Designing a nanobody against a DUF4258 domain-containing protein

The nanobody covers a surface made of helices, short strands and the N-terminal tail of its target, a DUF4258 domain-containing protein from Pseudomonadota. All structures and outcomes here are computational predictions, likely to hold but not measured or verified by experiment.

Target: MKPSATYTMHATQRMHERGITQAHTQIVLKYGEINCDSYVLNQKNTQKTIHDLQKNCRKATPSQQASLQHDLKILKQILDKGGVVVVEYNNAVLTCYNFNSHKRRKNYHR

Starting nanobody: DVQLQESGGGLVQAGGSLRLSCAASGSDYSFDPSGWWRQAPGKEREFVARIIVFGRTNLADSVKGRFTISIDSAENTLALQMNRLKPEDTAVYYCFARDGAAYWGQGTQVTVSS

Predicted structure:
Amino acid sequence: MKPSATYTMHATQRMHERGITQAHTQIVLKYGEINCDSYVLNQKNTQKTIHDLQKNCRKATPSQQASLQHDLKILKQILDKGGVVVVEYNNAVLTCYNFNSHKRRKNYHR
Amino acid sequence: DVQLQESGGGLVQAGGSLRLSCAASGSDYSFDPSGWWRQAPGKEREFVARIIVFGRTNLADSVKGRFTISIDSAENTLALQMNRLKPEDTAVYYCFARDGAAYWGQGTQVTVSS
Repeated sequence: MKPSATYTMHATQRMHERGITQAHTQIVLKYGEINCDSYVLNQKNTQKTIHDLQKNCRKATPSQQASLQHDLKILKQILDKGGVVVVEYNNAVLTCYNFNSHKRRKNYHR
Repeated sequence: DVQLQESGGGLVQAGGSLRLSCAASGSDYSFDPSGWWRQAPGKEREFVARIIVFGRTNLADSVKGRFTISIDSAENTLALQMNRLKPEDTAVYYCFARDGAAYWGQGTQVTVSS
């Protein structure tokens, strides 16, 4: 059985409060850019990721296309939220929030 | 489960170069996404470089222009080319992969002397 990332109680609470699903967090962990211990999908890099996946989806096998379409659906939800940040350390999601683009908020527990 | 093994670490003079490699076993993992983190004594693990799907890369500011990350498709290995090494690059370097969960190698020591 493959191990998966765990979620702290604080992360689970933040996800409920902010309308962020495990699917959102997994997509951020997969495609996000890393800044220190944060994975970031902001508006700019989410749009770029969507573009790249759409471009490559046309060349993919049917099985690959299904997986890419799932990821695209979630990426579009992340874009609609204005971006999502996930803080992960030692294979645990510690917290997450919606990205408010230009404020550069501190977004971690330490 | 993905099992990762780093190689290529060692002692090098400042200004020198090293190439790290990471091999995967235990699954059909393609290193997408994957990357490198490092940890110096007494410090927290810090991000170095990452490959994101379709070859897009993300490098920490401290290594931009000096380090290059790539996948060797023929060998199915992840590589980190480290040029113009500085003493502050001294650390244990960990190969990292994500396949749902994060997976880490055992680490390889890189020591840069002045």

Residues are numbered sequentially along each chain, without an antibody numbering scheme. Every edit is to the nanobody, and each design is compared with the working design, the best so far, which is initially the starting sequence.

1. What does Val53→Leu + Asn58→Leu + Arg98→Trp do? The modelled interface deteriorates sharply, leaving no reliable pose. CDR2's Val53 originally touches target Tyr31, Asn58 hydrogen-bonds to target Ile34's backbone, and CDR3's Arg98 forms a salt bridge with target Glu88. Losing those polar links may be the cost, though no edit is isolated.

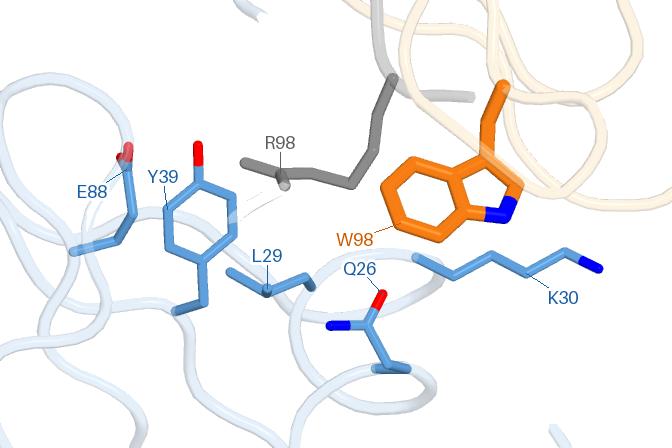
Arg98→Trp near target Leu29, Tyr39 and Glu88, with the old side chain gray, the new one orange and target residues blue. Each close-up shows one of several predicted models, with close polar atoms joined by dashes; some don't hold up in repeat predictions, and the text doesn't count them.

2. How does Ala101→Arg fare in CDR3? It is predicted to be tolerated, with essentially no change. Arginine keeps alanine's contacts with target Pro3 and Ser4 and also reaches Asn91, so there appears to be room for a long side chain. The edit is not kept.

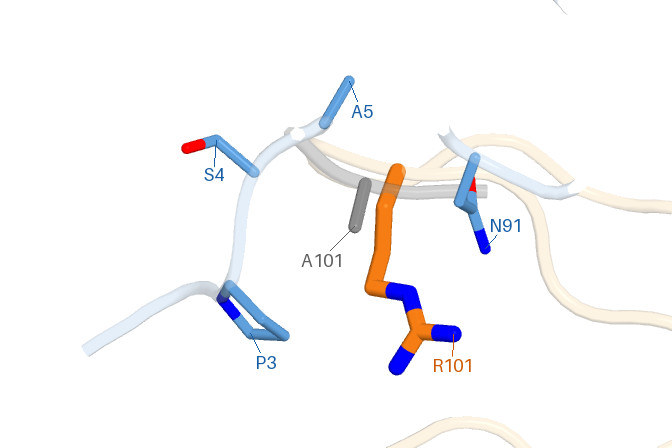
Ala101→Arg beside target Pro3, Ser4 and Asn91.

3. What follows from Phe54→Met + Ala102→Phe? The design comes out far behind in the prediction. CDR2's Phe54 lies against target Asp52, Leu53 and Asn56, whereas methionine keeps only Asn56. In CDR3, position 102 loses its backbone hydrogen bond to target Asn91, and the new ring only grazes the surface.

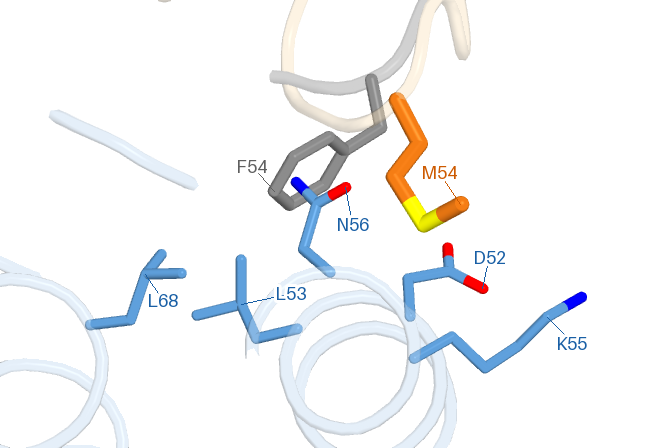
Phe54→Met near target Asp52, Leu53 and Asn56.

4. How does Pro33→Tyr + Phe54→Ile + Asp99→Gly compare? Predicted binding is much weaker. CDR1's position 33 still touches target Lys30, and Ile54 meets target Tyr31 and Leu53 but not Asp52 or Asn56. Glycine removes CDR3's salt bridge to target Lys2. A new one, from the nanobody's Asp32 to target Lys30, apparently cannot compensate.

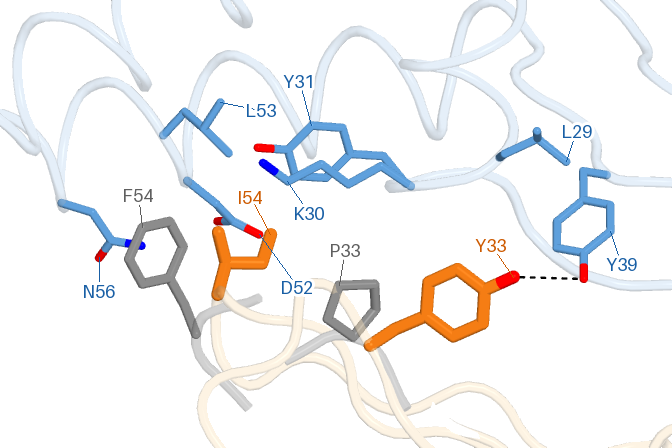
Phe54→Ile and Pro33→Tyr with target Lys30, Tyr31 and Leu53.

5. What is the effect of Gly100→Ser in CDR3? It underperforms in silico. Glycine brushes target Ala5 and Gln26, while serine makes no lasting contact. Nearby, the nanobody's Arg98 loses its hydrogen bond to target Tyr39 and its salt bridge to Glu88, suggesting that serine disturbs the loop's position.

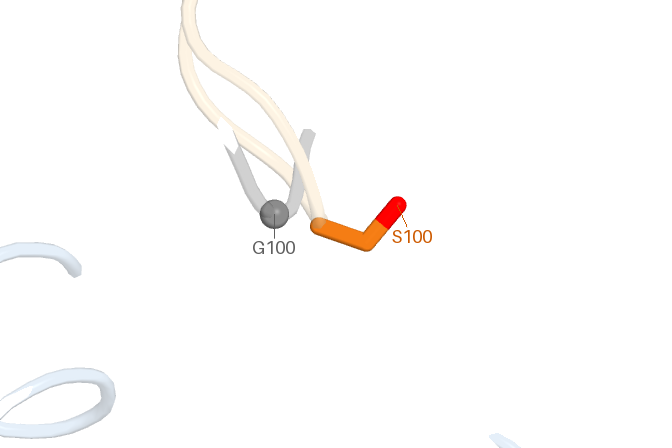
Gly100→Ser, with the old binder laid onto the new pose and no target residue close enough to draw.

6. Where does Ile52→Ala + Asp99→Val + Tyr103→Arg lead? It is predicted to be severely damaging, and no pose can be trusted. The edits shrink CDR2's contact with target Tyr31 and Glu33, remove the charge paired with target Lys2, and replace a CDR3 ring resting on target Pro3. Any of these could contribute.

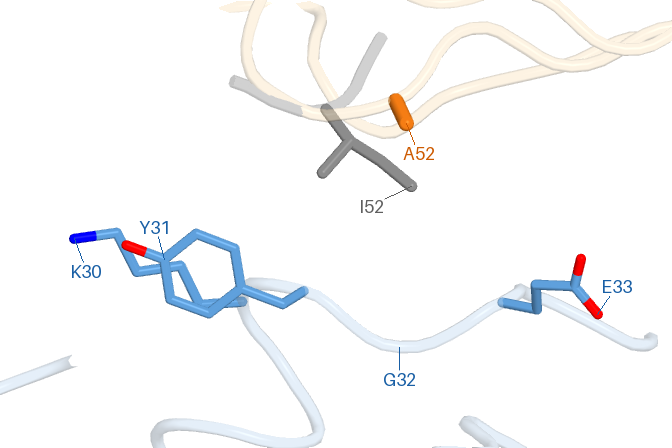
Ile52→Ala beside target Tyr31 and Glu33.

7. What happens with Val53→Trp + Arg98→Phe? The modelled interface deteriorates badly. Position 53 trades target Tyr31 for Ala60 and Leu68. Phe98 lies against target Gln26, Leu29 and Lys30, but cannot reproduce arginine's bonds to Tyr39 and Glu88. The added nonpolar surface seems a poor exchange.

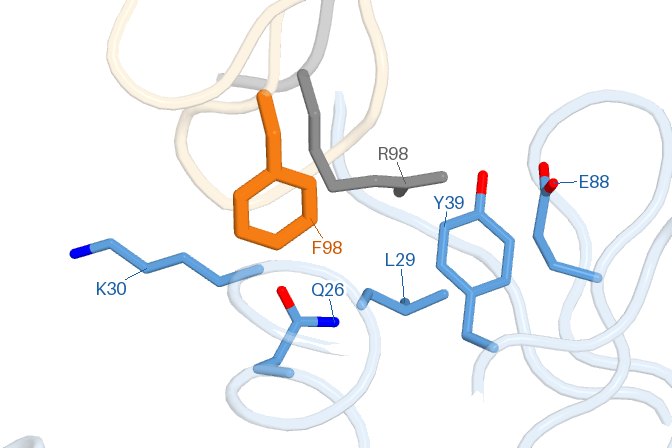
Arg98→Phe among target Gln26, Leu29, Lys30, Tyr39 and Glu88.

8. How does Arg56→Met + Asn58→Phe + Tyr103→Ser perform? It comes out behind in the prediction, and the pose shifts. CDR2's position 56 gives up its bonds to target Thr49 and Asp52 and touches Asn56 and Leu68 instead. Phe58 leaves target Glu33 and Ile34 for Asp52, and Ser103 loses target Pro3. The polar links may have held the original orientation.

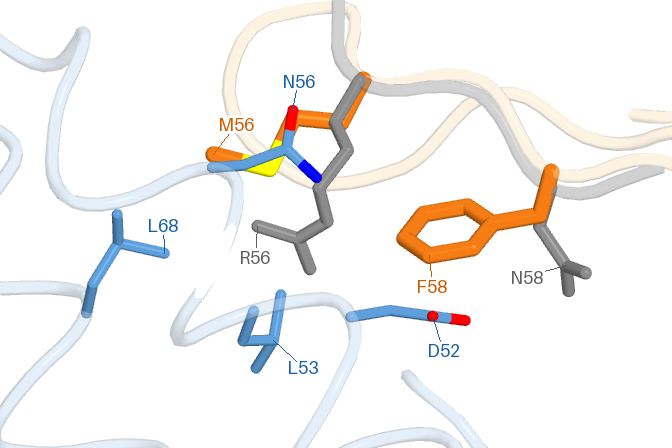
Arg56→Met and Asn58→Phe near target Asp52, Asn56 and Leu68, with the old binder laid onto the new pose.

9. What does Ile52→Lys do in CDR2? The modelled interface improves, and this becomes the working design. Isoleucine touches target Tyr31 and Glu33. Lysine still lies along Tyr31 and adds a hydrogen bond to its backbone, while the nanobody's Phe54 gains target Leu68. A hydrocarbon stem with a polar tip plausibly suits this spot.

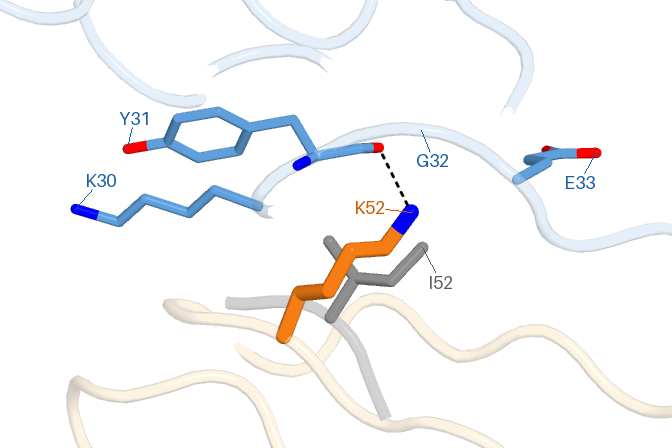
Ile52→Lys beside target Tyr31 and Glu33.

10. How does Phe54→His fare? Predicted binding is far weaker. Phenylalanine now rests on target Leu53, Asn56 and Leu68, but histidine holds none of them steadily. Its smaller, more polar ring is probably a poor match for the two leucines.

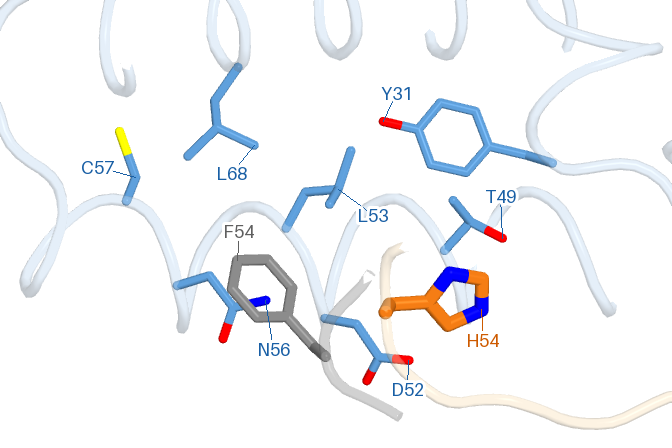
Phe54→His near target Leu53, Asn56 and Leu68.

11. What comes of Val53→Ile + Gly100→Phe? The pair underperforms heavily in silico. Both positions turn glancing contacts into firmer ones, Ile53 with target Tyr31 and Phe100 with target Gln26, while the nanobody's Phe54 loses target Leu68. That loss may matter, but the contacts do not fully explain so large a drop.

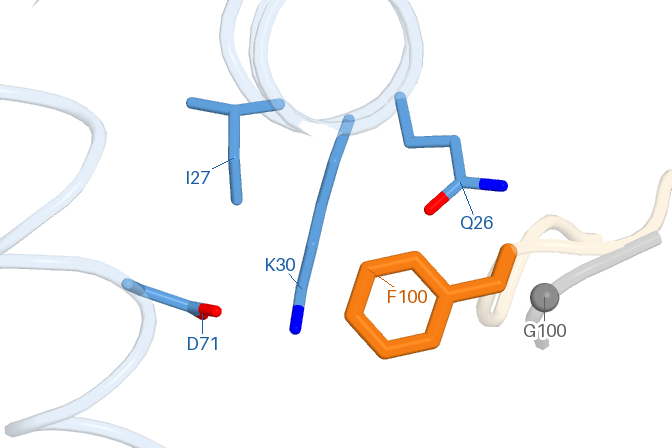
Gly100→Phe near target Gln26 and Lys30.

12. What about Arg98→Pro + Tyr103→Glu? This is predicted to be highly damaging, with no dependable pose. Tyr103 has no stable target contact in the working design, whereas Arg98 touches target Leu29 and pairs with Glu88. Proline removes that charge and constrains the backbone, making it the likelier, though unproven, cause.

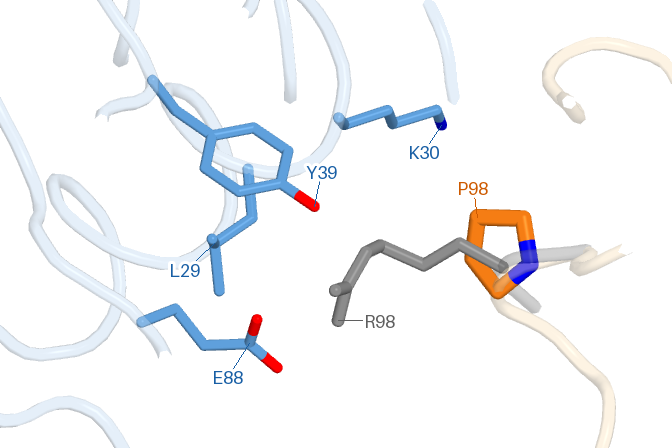
Arg98→Pro near target Leu29 and Glu88, with the variant laid onto the earlier design's pose.

13. How does Arg56→Lys + Ala101→Pro + Tyr103→Ala compare? It falls far behind in the prediction, and the model cannot place it confidently. Lysine retains the charge that pairs with target Asp52 but changes its geometry. Positions 101 and 103 have little target contact to lose, so an altered CDR3 shape is another possible cause.

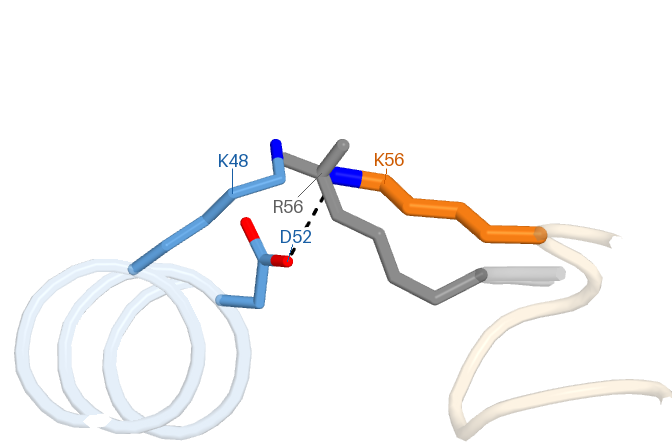
Arg56→Lys beside target Lys48 and Asp52.

14. What results from Asp28→Gly + Arg50→Phe + Arg98→Met? Predicted binding weakens greatly, and the pose becomes uncertain. CDR1's Asp28 only skims target Gln64, but CDR2's Arg50 hydrogen-bonds to the backbone of target Leu29, Lys30 and Gly32. A phenylalanine side chain cannot make those bonds, nor can Met98 form a salt bridge with target Glu88.

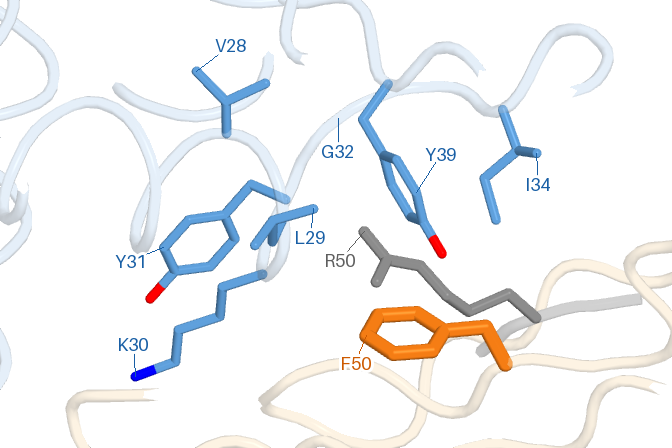
Arg50→Phe near target Leu29, Lys30, Gly32 and Ile34.

15. What does Phe54→Met do alone? The modelled interface deteriorates, though less than with histidine. Methionine touches target Asp52 and Asn56 but loses Leu53 and Leu68, and the nanobody's Arg56 ends up near the like-charged target Lys48. A flexible chain seems to cover the leucines less well than a broad nonpolar ring.

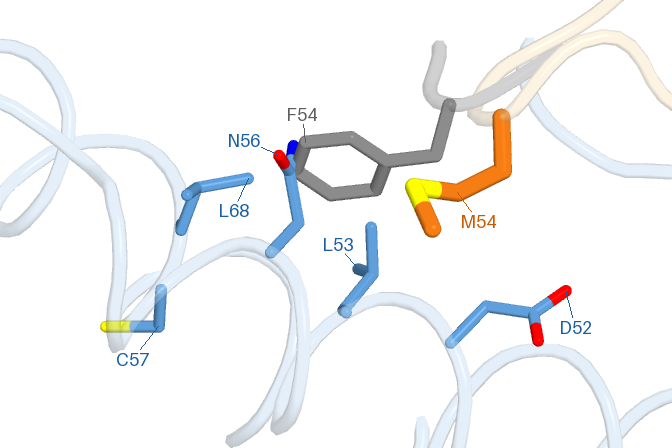
Phe54→Met with target Asp52, Leu53, Asn56 and Leu68.

16. How does Ser34→Met + Asn58→Gln + Ala101→Arg perform? It outperforms the working design in silico and replaces it. Gln58 keeps asparagine's contact with target Glu33 and its bond to Ile34's backbone, and now also rests against Ile34. Arg101 settles on target Pro3, Ser4 and Asn91. Position 34 has no steady target contact before or after, yet its loop, CDR1, gains contacts with target Lys2 and Lys30. The nanobody's Arg50 loses its backbone bonds to target Leu29 and Lys30. Ala101→Arg alone was neutral earlier, and the gain cannot be assigned to one edit.

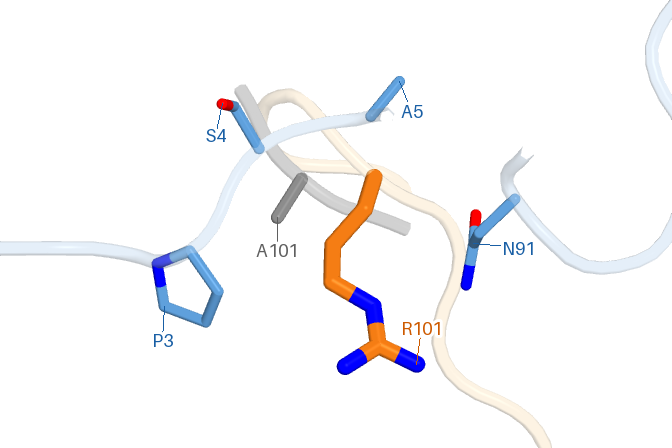
Ala101→Arg with target Pro3, Ser4, Ala5 and Asn91.

17. What follows from Arg50→Gln + Gly100→Gln? It comes out ahead in the prediction, and both edits are kept. Gln50 preserves arginine's remaining links, a hydrogen bond to target Gly32's backbone and contact with Ile34, so a neutral amide appears sufficient. Position 100 moves from brushing target Gln26 to lying against Ser4, and the nanobody's Asp99 gains packing against target Lys2. Either edit, or both, may be responsible.

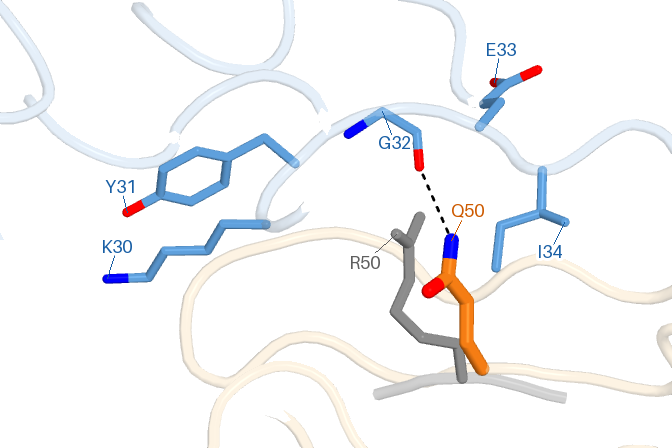
Arg50→Gln beside target Gly32 and Ile34.

Design 17 is the best overall, with a confidently modelled interface and predicted binding far stronger than at the start. It carries Ser34→Met + Arg50→Gln + Ile52→Lys + Asn58→Gln + Gly100→Gln + Ala101→Arg.

Final nanobody: DVQLQESGGGLVQAGGSLRLSCAASGSDYSFDPMGWWRQAPGKEREFVAQIKVFGRTQLADSVKGRFTISIDSAENTLALQMNRLKPEDTAVYYCFARDQRAYWGQGTQVTVSS

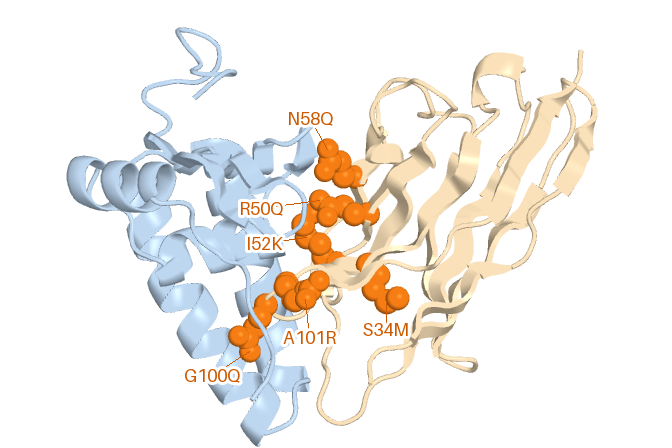
The final complex, with the target pale blue, the binder pale orange and side chains that differ from the start as orange spheres.

The predictions favor a binder that meets the target's Tyr31 to Ile34 stretch with long side chains able to both pack and hydrogen-bond: Gln50, Lys52 and Gln58, of which only Lys52 is tested alone. The framework's Trp37 and Phe47 also cover target Ile34. Target Leu53 and Leu68 favor a nonpolar ring, supplied by Phe54.

Around these sit salt bridges from the nanobody's Arg45, Arg56, Arg98 and Asp99 to target Asp37, Asp52, Glu88 and Lys2, respectively. Long polar residues at 100 and 101 fit against the target's N-terminal tail.

The predictions argue against histidine or methionine at 54 and serine at 100. They also discourage replacing Arg56, Arg98 or Asp99, or putting nonpolar residues at 50 and 58, although that evidence comes only from combined edits.